# Mutating an antibody against the SIS domain of YbbH

The starting design is an antibody Fv, a pair of heavy-chain and light-chain variable domains, with no well-defined predicted position on its target. That target is the SIS domain of YbbH, an uncharacterized HTH-type transcriptional regulator from Bacillus subtilis. All structures and changes in binding described here are computed, not measured.

Target sequence: AVSLLLKAHTVHFIGLGASGIVAKDAQQKWLRIHKQATAFTDTHLVASLIANADKDDIVFAISFSGETQEIVELFAMAKEKGITTISLTQFSQTSVSALADVPLYTAHSNEALIRSAATSSRLAQLFIIDVLFLGMAAEQYE

Starting design: VH: QVQLVQSGAEVKKPGASVKVSCKASGYTQTLYKMNWVRQAPGQGLEWMGEIYNILDHTYYDEKFQGRVTMTRDTSISTAYMELSRLRSDDTAVYYCARDALRFGPDGMYWGQGTTVTVSS VL: DIQMTQSPSFLSASVGDRVTITCRASQSVSEYVAWYQQKPEKAPKRLIYKASTLESGVPSRFSGSGSGTEFTLTISSLQPEDFATYYCQQYRVYSSTFGQGTKLEIK

The predicted pose of the binder on its target:
Amino acid sequence: AVSLLLKAHTVHFIGLGASGIVAKDAQQKWLRIHKQATAFTDTHLVASLIANADKDDIVFAISFSGETQEIVELFAMAKEKGITTISLTQFSQTSVSALADVPLYTAHSNEALIRSAATSSRLAQLFIIDVLFLGMAAEQYE
Amino acid sequence: QVQLVQSGAEVKKPGASVKVSCKASGYTQTLYKMNWVRQAPGQGLEWMGEIYNILDHTYYDEKFQGRVTMTRDTSISTAYMELSRLRSDDTAVYYCARDALRFGPDGMYWGQGTTVTVSS
Amino acid sequence: DIQMTQSPSFLSASVGDRVTITCRASQSVSEYVAWYQQKPEKAPKRLIYKASTLESGVPSRFSGSGSGTEFTLTISSLQPEDFATYYCQQYRVYSSTFGQGTKLEIK
């Protein structure tokens, strides 16, 4: 995933509901290492960008459940246009991850501690974003 | 403009399978999904699942998981829904419904329905 | 699964009346609700999608509103051809789900 993210022209993060905070956090981190990124909480603007997008762009969807129909439809559109899709979902087979070119997952541990509040899933999502960000930052200094 | 024509009524015994076809004619979008919806006599609408025309991606409602298969044959513009291990409570009218993806052009088209009767 | 609960289950009204049917989702579905009309022995017909967008060819007396968990379908001046059963549907989260239906009878 890190190598694809480094090569991308622009990464378009989309986070629905509570995941919108994670999408904005990712965008801010990308900007700090001089990578172009956008953050959306609504799929309509991303769909418009896909219709005219650079094939070097990435759509990165952050959806804990992985069962949001609008993300599935967005990914179907992206695949038709040859736009790379990355997903961040719970660790299971989901409709979103099945269509992702690169499916990423939050850690599968302590299900009783994680399955409760949206806050817990948000922290797990932020951790994965930090791992990706630090990996990209490390590669840029080499 | 777009018309969906389904296969004819079927009478089946419990334990059998049924395969309903849904043939499209007229101009169609490049991206769409085909829904399958059923309605038992005197009951409401029940969503069974869908199939996309990209990668033939499917999602089946949990109630039908393991018994339903949705497929497409693009050479004859036909979608299929097969339901196995039929029970009497599978007696219903089965509809196909083609929908544009929510980011594409508007349009929803319904087949006329296929009556499936399951009786001993 | 997200449950969609319609009210009322039955509604009797006169031509010219304003009628309102409500639909409640067990979890937020944002604005991804559609409304359907079904006449006896016919396939359903979508009237409204994305909570408030009127399908092409649907009379303007039909309108929809709502977001999140509460949605309404309104017929501003009931016509004789409007007797039917009406269903809401959420299509934000798999599995997609329908409400149980509202049968509208016209006196």
């Amino acid at each position: 995933a890190v190598s694809l993210l480094l090569k991308a022209h622009t990464v378009h993060f989309i986070g629905l509901g509570a995941s919108g905070i994670v999408a904005k956090d990712a965008q801010q981190k990308w900007l700090r290492i001089h990578k172009q990124a956008t953050a959306f909480t609504d799929t309509h603007l991303v769909a418009s960008l896909i219709a005219n997008a650079d094939k070097d762009d990435i759509v990165f969807a952050i959806s804990f459940s992985g069962e949001t129909q609008e993300i599935v439809e967005l990914f179907a559109m992206a695949k038709e246009k040859g736009i790379t899709t990355i997903s961040l979902t719970q660790f299971s087979q989901t409709s979103v991850s099945a269509l992702a070119d690169v499916p990423l997952y939050t850690a599968h541990s302590n299900e009783a501690l994680i399955r409760s509040a949206a806050t817990s899933s948000r922290l797990a999502q932020l951790f994965i974003i930090d791992v990706l960000f630090l990996g990209m930052a490390a590669e840029q200094y080499e | 403009q777009v018309q969906l024509v389904q296969s004819g009524a079927e009478v089946k015994k419990p334990g059998a399978s049924v395969k309903v076809s849904c043939k499209a004619s007229g101009y169609t979008q490049t991206l769409y999904k085909m829904n399958w919806v059923r309605q038992a006599p005197g009951q409401g609408l029940e969503w069974m699942g869908e199939i996309y025309n990209i990668l033939d991606h499917t999602y089946y409602d949990e109630k039908f998981q393991g018994r339903v298969t949705m497929t497409r044959d693009t050479s004859i513009s036909t979608a299929y829904m097969e339901l196995s291990r039929l029970r009497s409570d599978d007696t219903a009218v089965y509809y196909c419904a083609r929908d544009a993806l929510r980011f594409g052009p508007d349009g929803m088209y319904w087949g006329q329905g296929t009556t499936v009767t399951v009786s001993s | 699964d997200i449950q969609m609960t319609q009210s009322p289950s039955f509604l009797s009204a006169s031509v010219g009346d304003r009628v309102t049917i409500t639909c409640r989702a067990s979890q937020s579905v944002s604005e991804y609700v559609a409304w359907y009309q079904q006449k006896p022995e016919k396939a359903p017909k979508r009237l409204i999608y994305k909570a408030s967008t009127l399908e092409s060819g649907v009379p303007s007396r039909f309108s929809g509103s709502g977001s999140g968990t509460e949605f309404t379908l309104t017929i501003s001046s009931l016509q004789p051809e409007d007797f039917a059963t009406y269903y809401c549907q959420q299509y934000r989260v798999y599995s997609s789900t329908f409400g149980q239906g509202t049968k509208l009878e016209i006196k």

Residues are numbered sequentially along each chain, without a standard antibody scheme.

## Design 1

Q: Does heavy-chain Glu50His favour or disfavour binding to the target?

A: It is predicted to do neither. The mutation replaces a negative charge in CDR-H2 with a mostly neutral ring, but the antibody still has no reliable placement, so there are no contacts to compare. The starting design is kept.

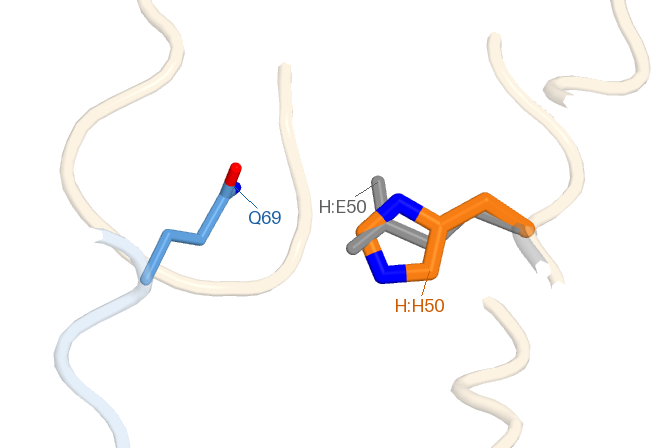
Heavy-chain Glu50His near target Gln69, with the old side chain gray, the new one orange and the target residue blue. The close-ups each come from a single predicted structure, whose polar contacts are dashed; the text counts only contacts that most of the models share.

## Design 2

Q: What is the expected binding outcome of heavy-chain Arg102Asn?

A: Predicted binding is probably diminished. A long, positive side chain in CDR-H3 becomes a short, neutral amide. Neither version docks with any certainty, so contacts cannot explain the result. Arginine stays.

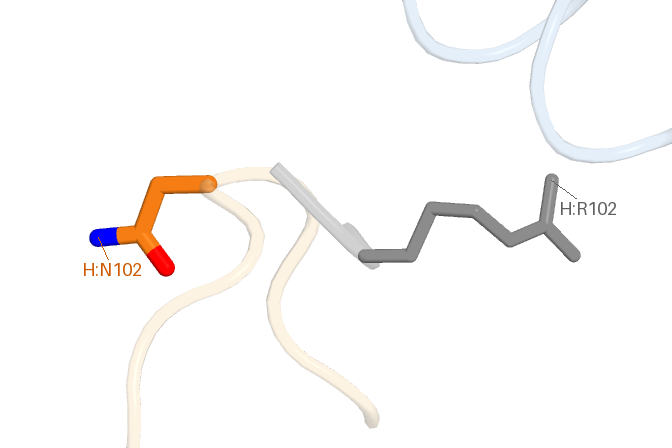
Heavy-chain Arg102Asn, with the old binder overlaid on the new pose and no target residue close enough to draw.

## Design 3

Q: Does light-chain Tyr32Gln confer improved recognition of the target?

A: No, predicted recognition probably worsens. Glutamine can still form hydrogen bonds from this CDR-L1 position but lacks tyrosine's broad ring. With both placements uncertain, it is unclear whether that is the reason. The mutation is dropped.

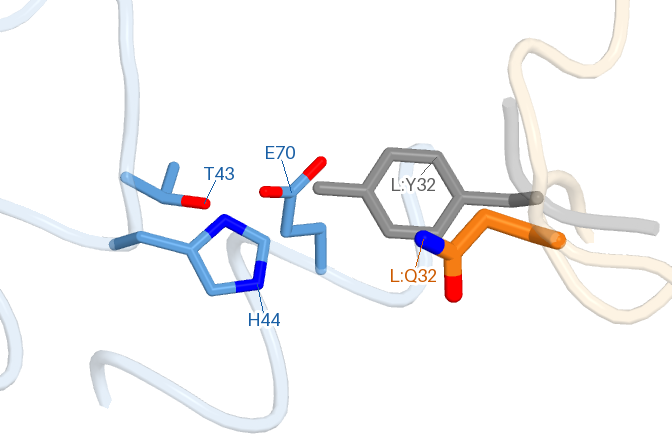
Light-chain Tyr32Gln with target Thr43, His44 and Glu70.

## Design 4

Q: Would heavy-chain Arg102His make the binder better?

A: It looks unchanged in the prediction. Histidine is shorter than arginine and mostly uncharged, so the probable setback with asparagine at this CDR-H3 position is hard to blame on lost charge alone. The pose remains unsettled, and arginine is retained.

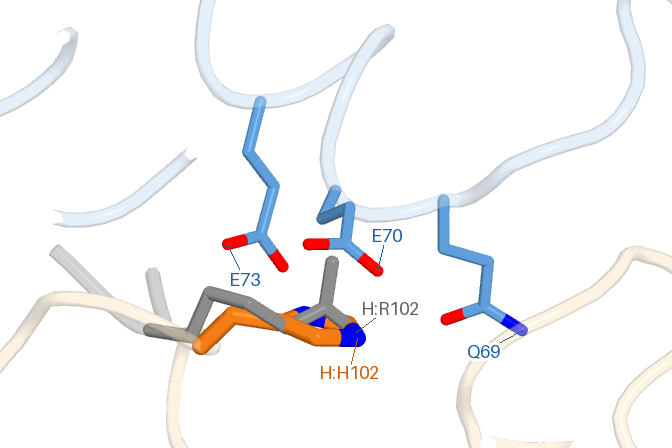
Heavy-chain Arg102His with target Gln69, Glu70 and Glu73.

## Design 5

Q: At a best estimate, does heavy-chain His57Asn strengthen, weaken or preserve binding?

A: It preserves binding, by this computed estimate. One polar side chain replaces another in CDR-H2, and neither has dependable target contacts. The starting design remains the best design so far.

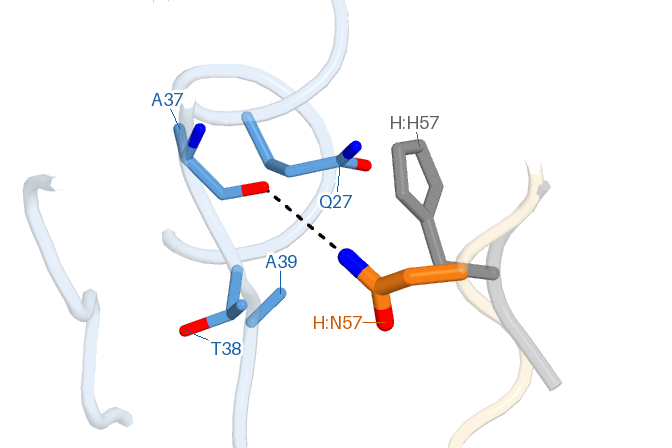
Heavy-chain His57Asn with target Gln27, Ala37, Thr38 and Ala39, the old binder overlaid on the new pose.

## Design 6

Q: Is binding better after heavy-chain Leu55Val with light-chain Arg92Tyr, Tyr94Pro and Ser96Thr, or not?

A: Not better; predicted binding is probably worse. A hydrophobic side chain in CDR-H2 shortens, while CDR-L3 loses a charge and gains a proline that restricts its backbone. No clear interface emerges, and the four effects cannot be separated. None of the mutations is kept.

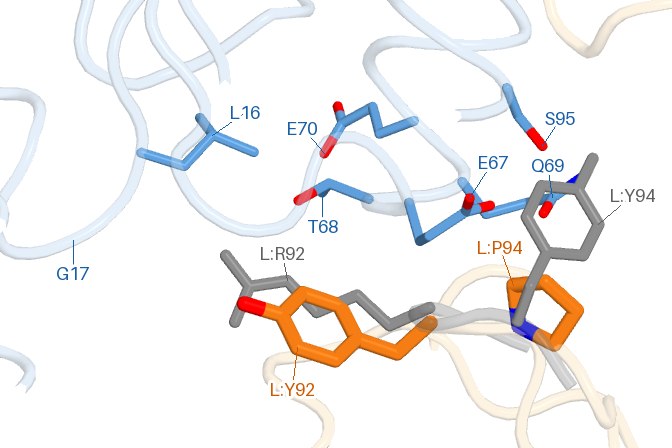
Light-chain Arg92Tyr and Tyr94Pro with target Leu16, Gly17, Glu67 to Glu70 and Ser95.

## Design 7

Q: Is binding favoured or disfavoured by heavy-chain Tyr59Asn?

A: It is strongly favoured in the prediction. The antibody now takes a defined position, in which heavy-chain Asn59 in CDR-H2 hydrogen-bonds to target Ser95. A plausible reading is that the short amide fits where tyrosine's bulk would hinder a close approach. This becomes the best design so far.

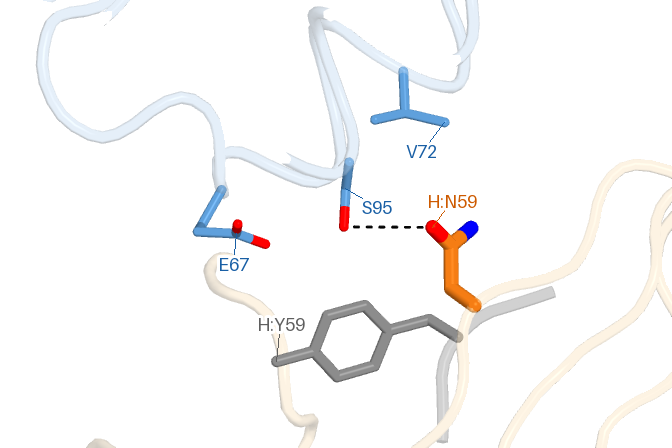
Heavy-chain Tyr59Asn with target Glu67, Val72 and Ser95.

## Design 8

Q: What binding outcome is expected from heavy-chain Lys33Asn and Phe103Tyr with light-chain Tyr32Ser and Tyr91Leu?

A: Greatly diminished binding is expected, and the defined pose is lost. Beforehand, heavy-chain Lys33 in CDR-H1 forms a salt bridge with target Glu73, and heavy-chain Phe103 in CDR-H3 nestles among target Thr43, His44, Ala47, Glu73 and Leu74. Light-chain Tyr32 lies against target Glu70 and hydrogen-bonds to it, while light-chain Tyr91 only grazes target Gln69.

Removing the charge, adding a hydroxyl to a closely surrounded ring or shrinking light-chain Tyr32 could each do harm, but none is tested alone. All four mutations are discarded.

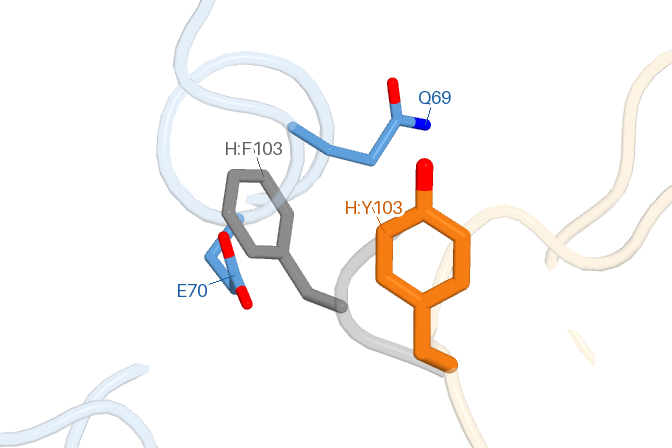
Heavy-chain Phe103Tyr with target Gln69 and Glu70, the old binder overlaid on the new pose.

## Design 9

Q: Does heavy-chain Ile54Lys improve recognition of the target?

A: Yes, predicted recognition improves. Isoleucine at this CDR-H2 position touches target Ala76, whereas lysine reaches target Glu80, a helical turn further on, and forms a salt bridge. That charge pairing likely contributes to the gain.

Other contacts shift too. Heavy-chain Leu55 and Leu101 now meet target Ala76 and Met77, respectively, and light-chain Ser96 hydrogen-bonds to target Gln69. Heavy-chain Leu31 loses touch with target Glu80, as does heavy-chain Tyr52 with target Glu73. The mutation joins heavy-chain Tyr59Asn in the best design so far.

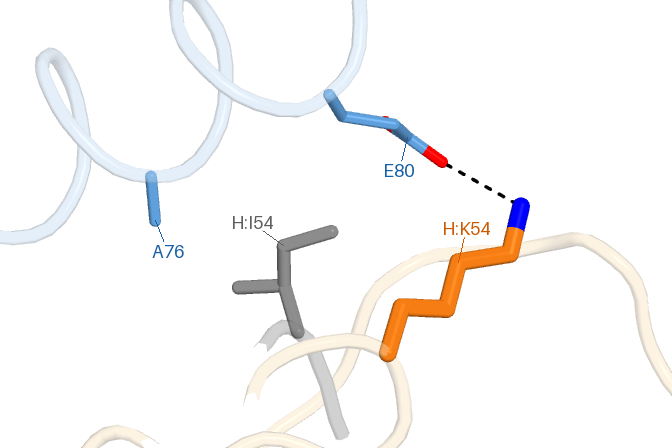
Heavy-chain Ile54Lys with target Ala76 and Glu80.

## Design 10

Q: Would heavy-chain Gly104Phe with light-chain Arg92Asp, Val93Leu and Ser96Asn make the binder better?

A: No, it looks far worse in the prediction and no longer docks reliably. Heavy-chain Gly104 has no consistent contact to lose, but the CDR-L3 residues do. Light-chain Arg92 makes a salt bridge with target Glu70 and a backbone hydrogen bond with target Gln69. Light-chain Val93 rests on target Glu67, and light-chain Ser96 hydrogen-bonds to target Gln69.

Aspartate would bring a negative charge to this acidic patch, making repulsion a reasonable but unproven cause. The set is dropped.

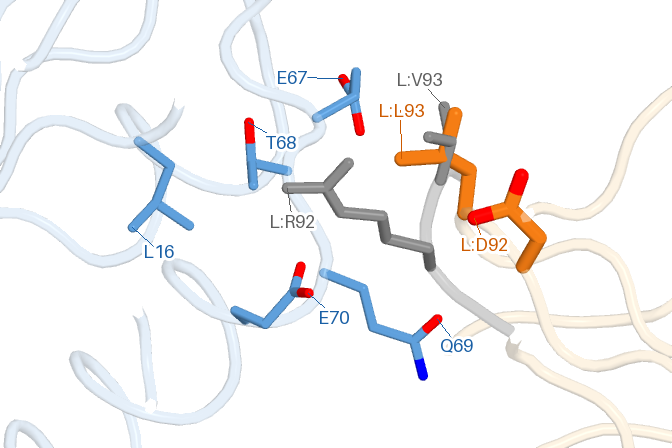
Light-chain Val93Leu and Arg92Asp with target Leu16 and Glu67 to Glu70.

## Design 11

Q: What is the best estimate for heavy-chain Arg102Thr and Phe103Leu with light-chain Tyr32Asn and Arg92Thr: is binding strengthened, weakened or preserved?

A: Greatly weakened, by this computed estimate. In the best design so far, heavy-chain Arg102 hydrogen-bonds to target Gln69 and forms a salt bridge with target Glu73, while heavy-chain Phe103 spans two helical stretches of the target. Light-chain Tyr32 and Arg92 both hold target Glu70.

The replacements strip positive charge and aromatic surface from the middle of the interface, which together may explain why the pose becomes uncertain. None is carried forward.

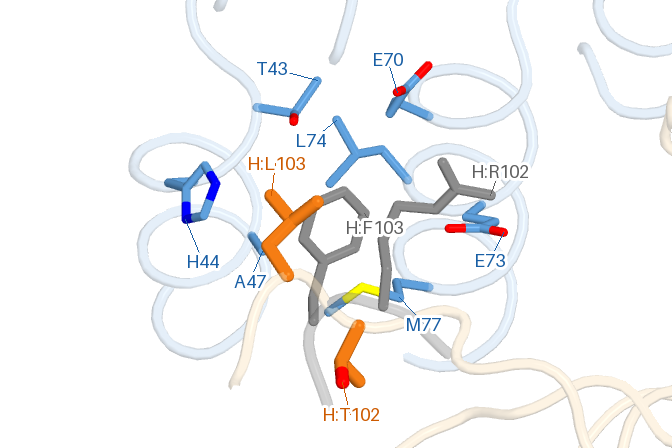
Heavy-chain Phe103Leu and Arg102Thr with target Thr43, His44, Ala47, Glu70, Glu73, Leu74 and Met77.

## Design 12

Q: Is binding better after heavy-chain Leu31Phe and His57Tyr with light-chain Tyr91Gln and Val93Leu, or not?

A: No, it is predicted to be far worse, with no dependable placement. Before the change, heavy-chain Leu31 in CDR-H1 sits against target Ala76 and Met77, and heavy-chain His57 against target Ala98 and Leu99. Light-chain Tyr91 brushes target Gln69, and light-chain Val93 touches target Glu67. Larger heavy-chain side chains might crowd the target helices, but the contacts single out no cause. All four mutations are set aside.

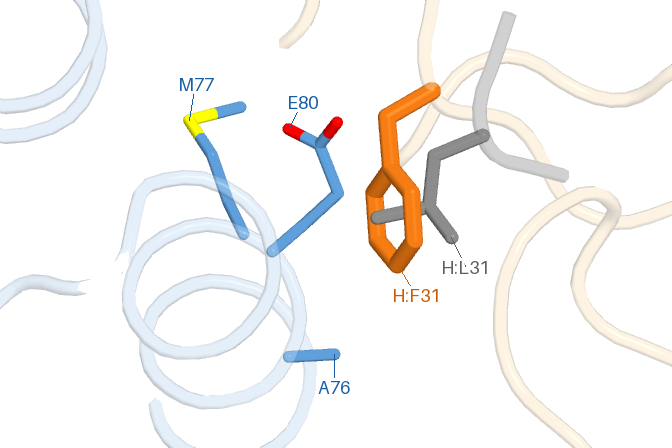
Heavy-chain Leu31Phe with target Ala76, Met77 and Glu80.

## Design 13

Q: Do heavy-chain His57Phe and Gly104Phe with light-chain Arg92Tyr and Ser95Pro favour or disfavour binding?

A: Together they are predicted to favour it. Heavy-chain Phe57 keeps the contacts with target Ala98 and Leu99 and adds target Val72. Heavy-chain Phe104 reaches target Met77, which heavy-chain Phe103 releases. Light-chain Tyr92 gives up the contact and salt bridge with target Glu70 but retains the backbone hydrogen bond with target Gln69. Light-chain position 95 makes no lasting contact in either form.

Added hydrophobic packing may outweigh the lost charge pair, though no single mutation can take the credit. Heavy-chain Gly104Phe, also present in design 10, is evidently tolerated in this company. All four enter the best design so far.

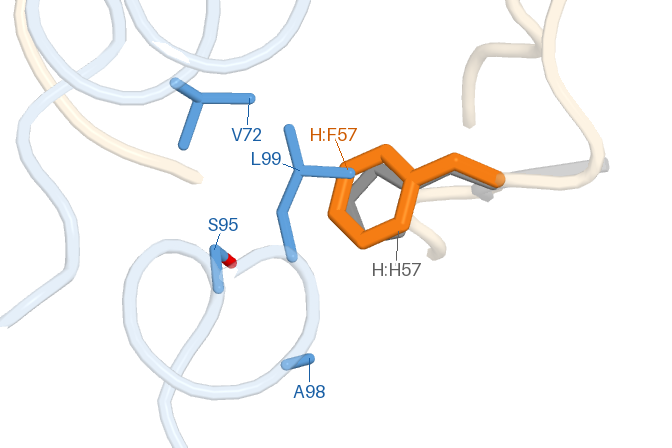
Heavy-chain His57Phe with target Val72, Ser95, Ala98 and Leu99.

## Design 14

Q: What is the expected binding outcome of light-chain Val93Leu?

A: Binding is expected to stay about the same. The side chain trades target Glu67 for target Thr68, the backbone hydrogen bond to target Gln69 persists, and heavy-chain Phe103 regains target Met77. This tolerance suggests that the mutation is not the main problem in designs 10 and 12, although their backgrounds differ. Valine stays.

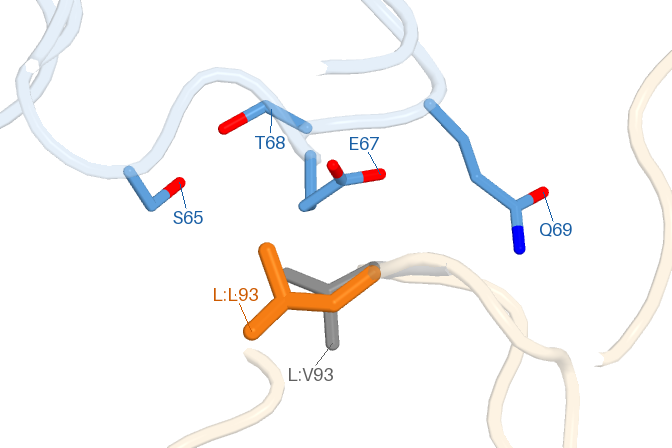
Light-chain Val93Leu with target Ser65, Glu67, Thr68 and Gln69.

## Design 15

Q: Does light-chain Tyr94His confer improved recognition of the target?

A: No, predicted recognition worsens. Tyrosine in CDR-L3 lies across target Glu67, Gln69, Val72 and Ser95. Histidine keeps the backbone hydrogen bond with target Glu67 but packs only against target Gln69, and heavy-chain Phe57 also loses target Val72.

The smaller ring seems to fill this space less well. New contacts from heavy-chain Leu55 to target Glu80 and light-chain Tyr92 to target Thr68 apparently do not compensate, and tyrosine is kept.

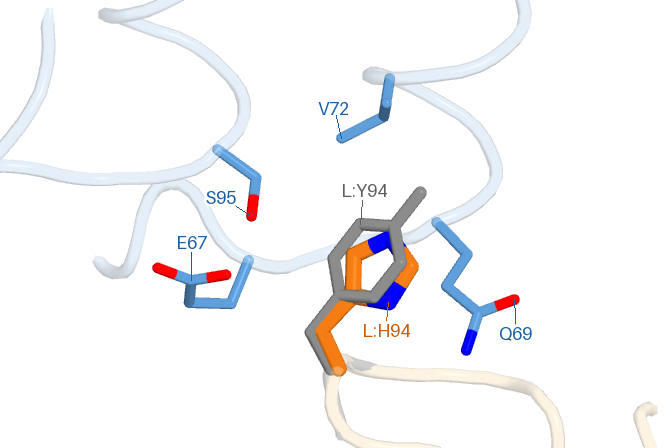
Light-chain Tyr94His with target Glu67, Gln69, Val72 and Ser95.

## What this target wants from a binder

Design 13 is the best overall, with a confidently modelled interface and far better predicted binding than the start. It carries heavy-chain Ile54Lys, His57Phe, Tyr59Asn and Gly104Phe, plus light-chain Arg92Tyr and Ser95Pro.

Final design: VH: QVQLVQSGAEVKKPGASVKVSCKASGYTQTLYKMNWVRQAPGQGLEWMGEIYNKLDFTNYDEKFQGRVTMTRDTSISTAYMELSRLRSDDTAVYYCARDALRFFPDGMYWGQGTTVTVSS VL: DIQMTQSPSFLSASVGDRVTITCRASQSVSEYVAWYQQKPEKAPKRLIYKASTLESGVPSRFSGSGSGTEFTLTISSLQPEDFATYYCQQYYVYPSTFGQGTKLEIK

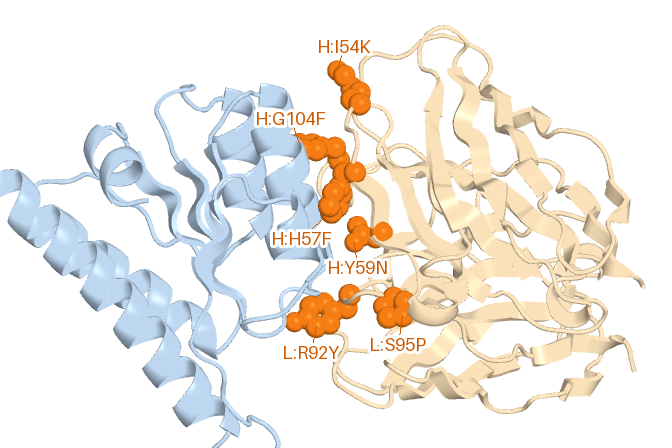
The final complex, with the target pale blue, the binder pale orange and side chains that differ from the start as orange spheres.

The predictions favour positive side chains facing the target's acidic helix: heavy-chain Lys33 and Arg102 at target Glu73, and heavy-chain Lys54 at target Glu80. They also favour a small polar residue, heavy-chain Asn59, beside target Ser95. Of these, heavy-chain Lys54 and Asn59 have the clearest support from single mutations.

The favoured design surrounds these with hydrophobic and aromatic groups. Heavy-chain Phe103 sits by target His44, Ala47 and Leu74, heavy-chain Phe57 covers target Val72, Ala98 and Leu99, and heavy-chain Leu31, Leu101 and Phe104 gather at target Met77. Light-chain Tyr32 holds target Glu70, while the backbone of light-chain residues 92 to 94 bonds to target Glu67 and Gln69. Light-chain position 93 accepts either valine or leucine.

The predictions argue against tyrosine at heavy-chain 59 and against shrinking light-chain Tyr94 to histidine. More tentatively, since the evidence comes from combined mutations, they disfavour placing an acid near target Glu70 or stripping the central positive charges and aromatic rings.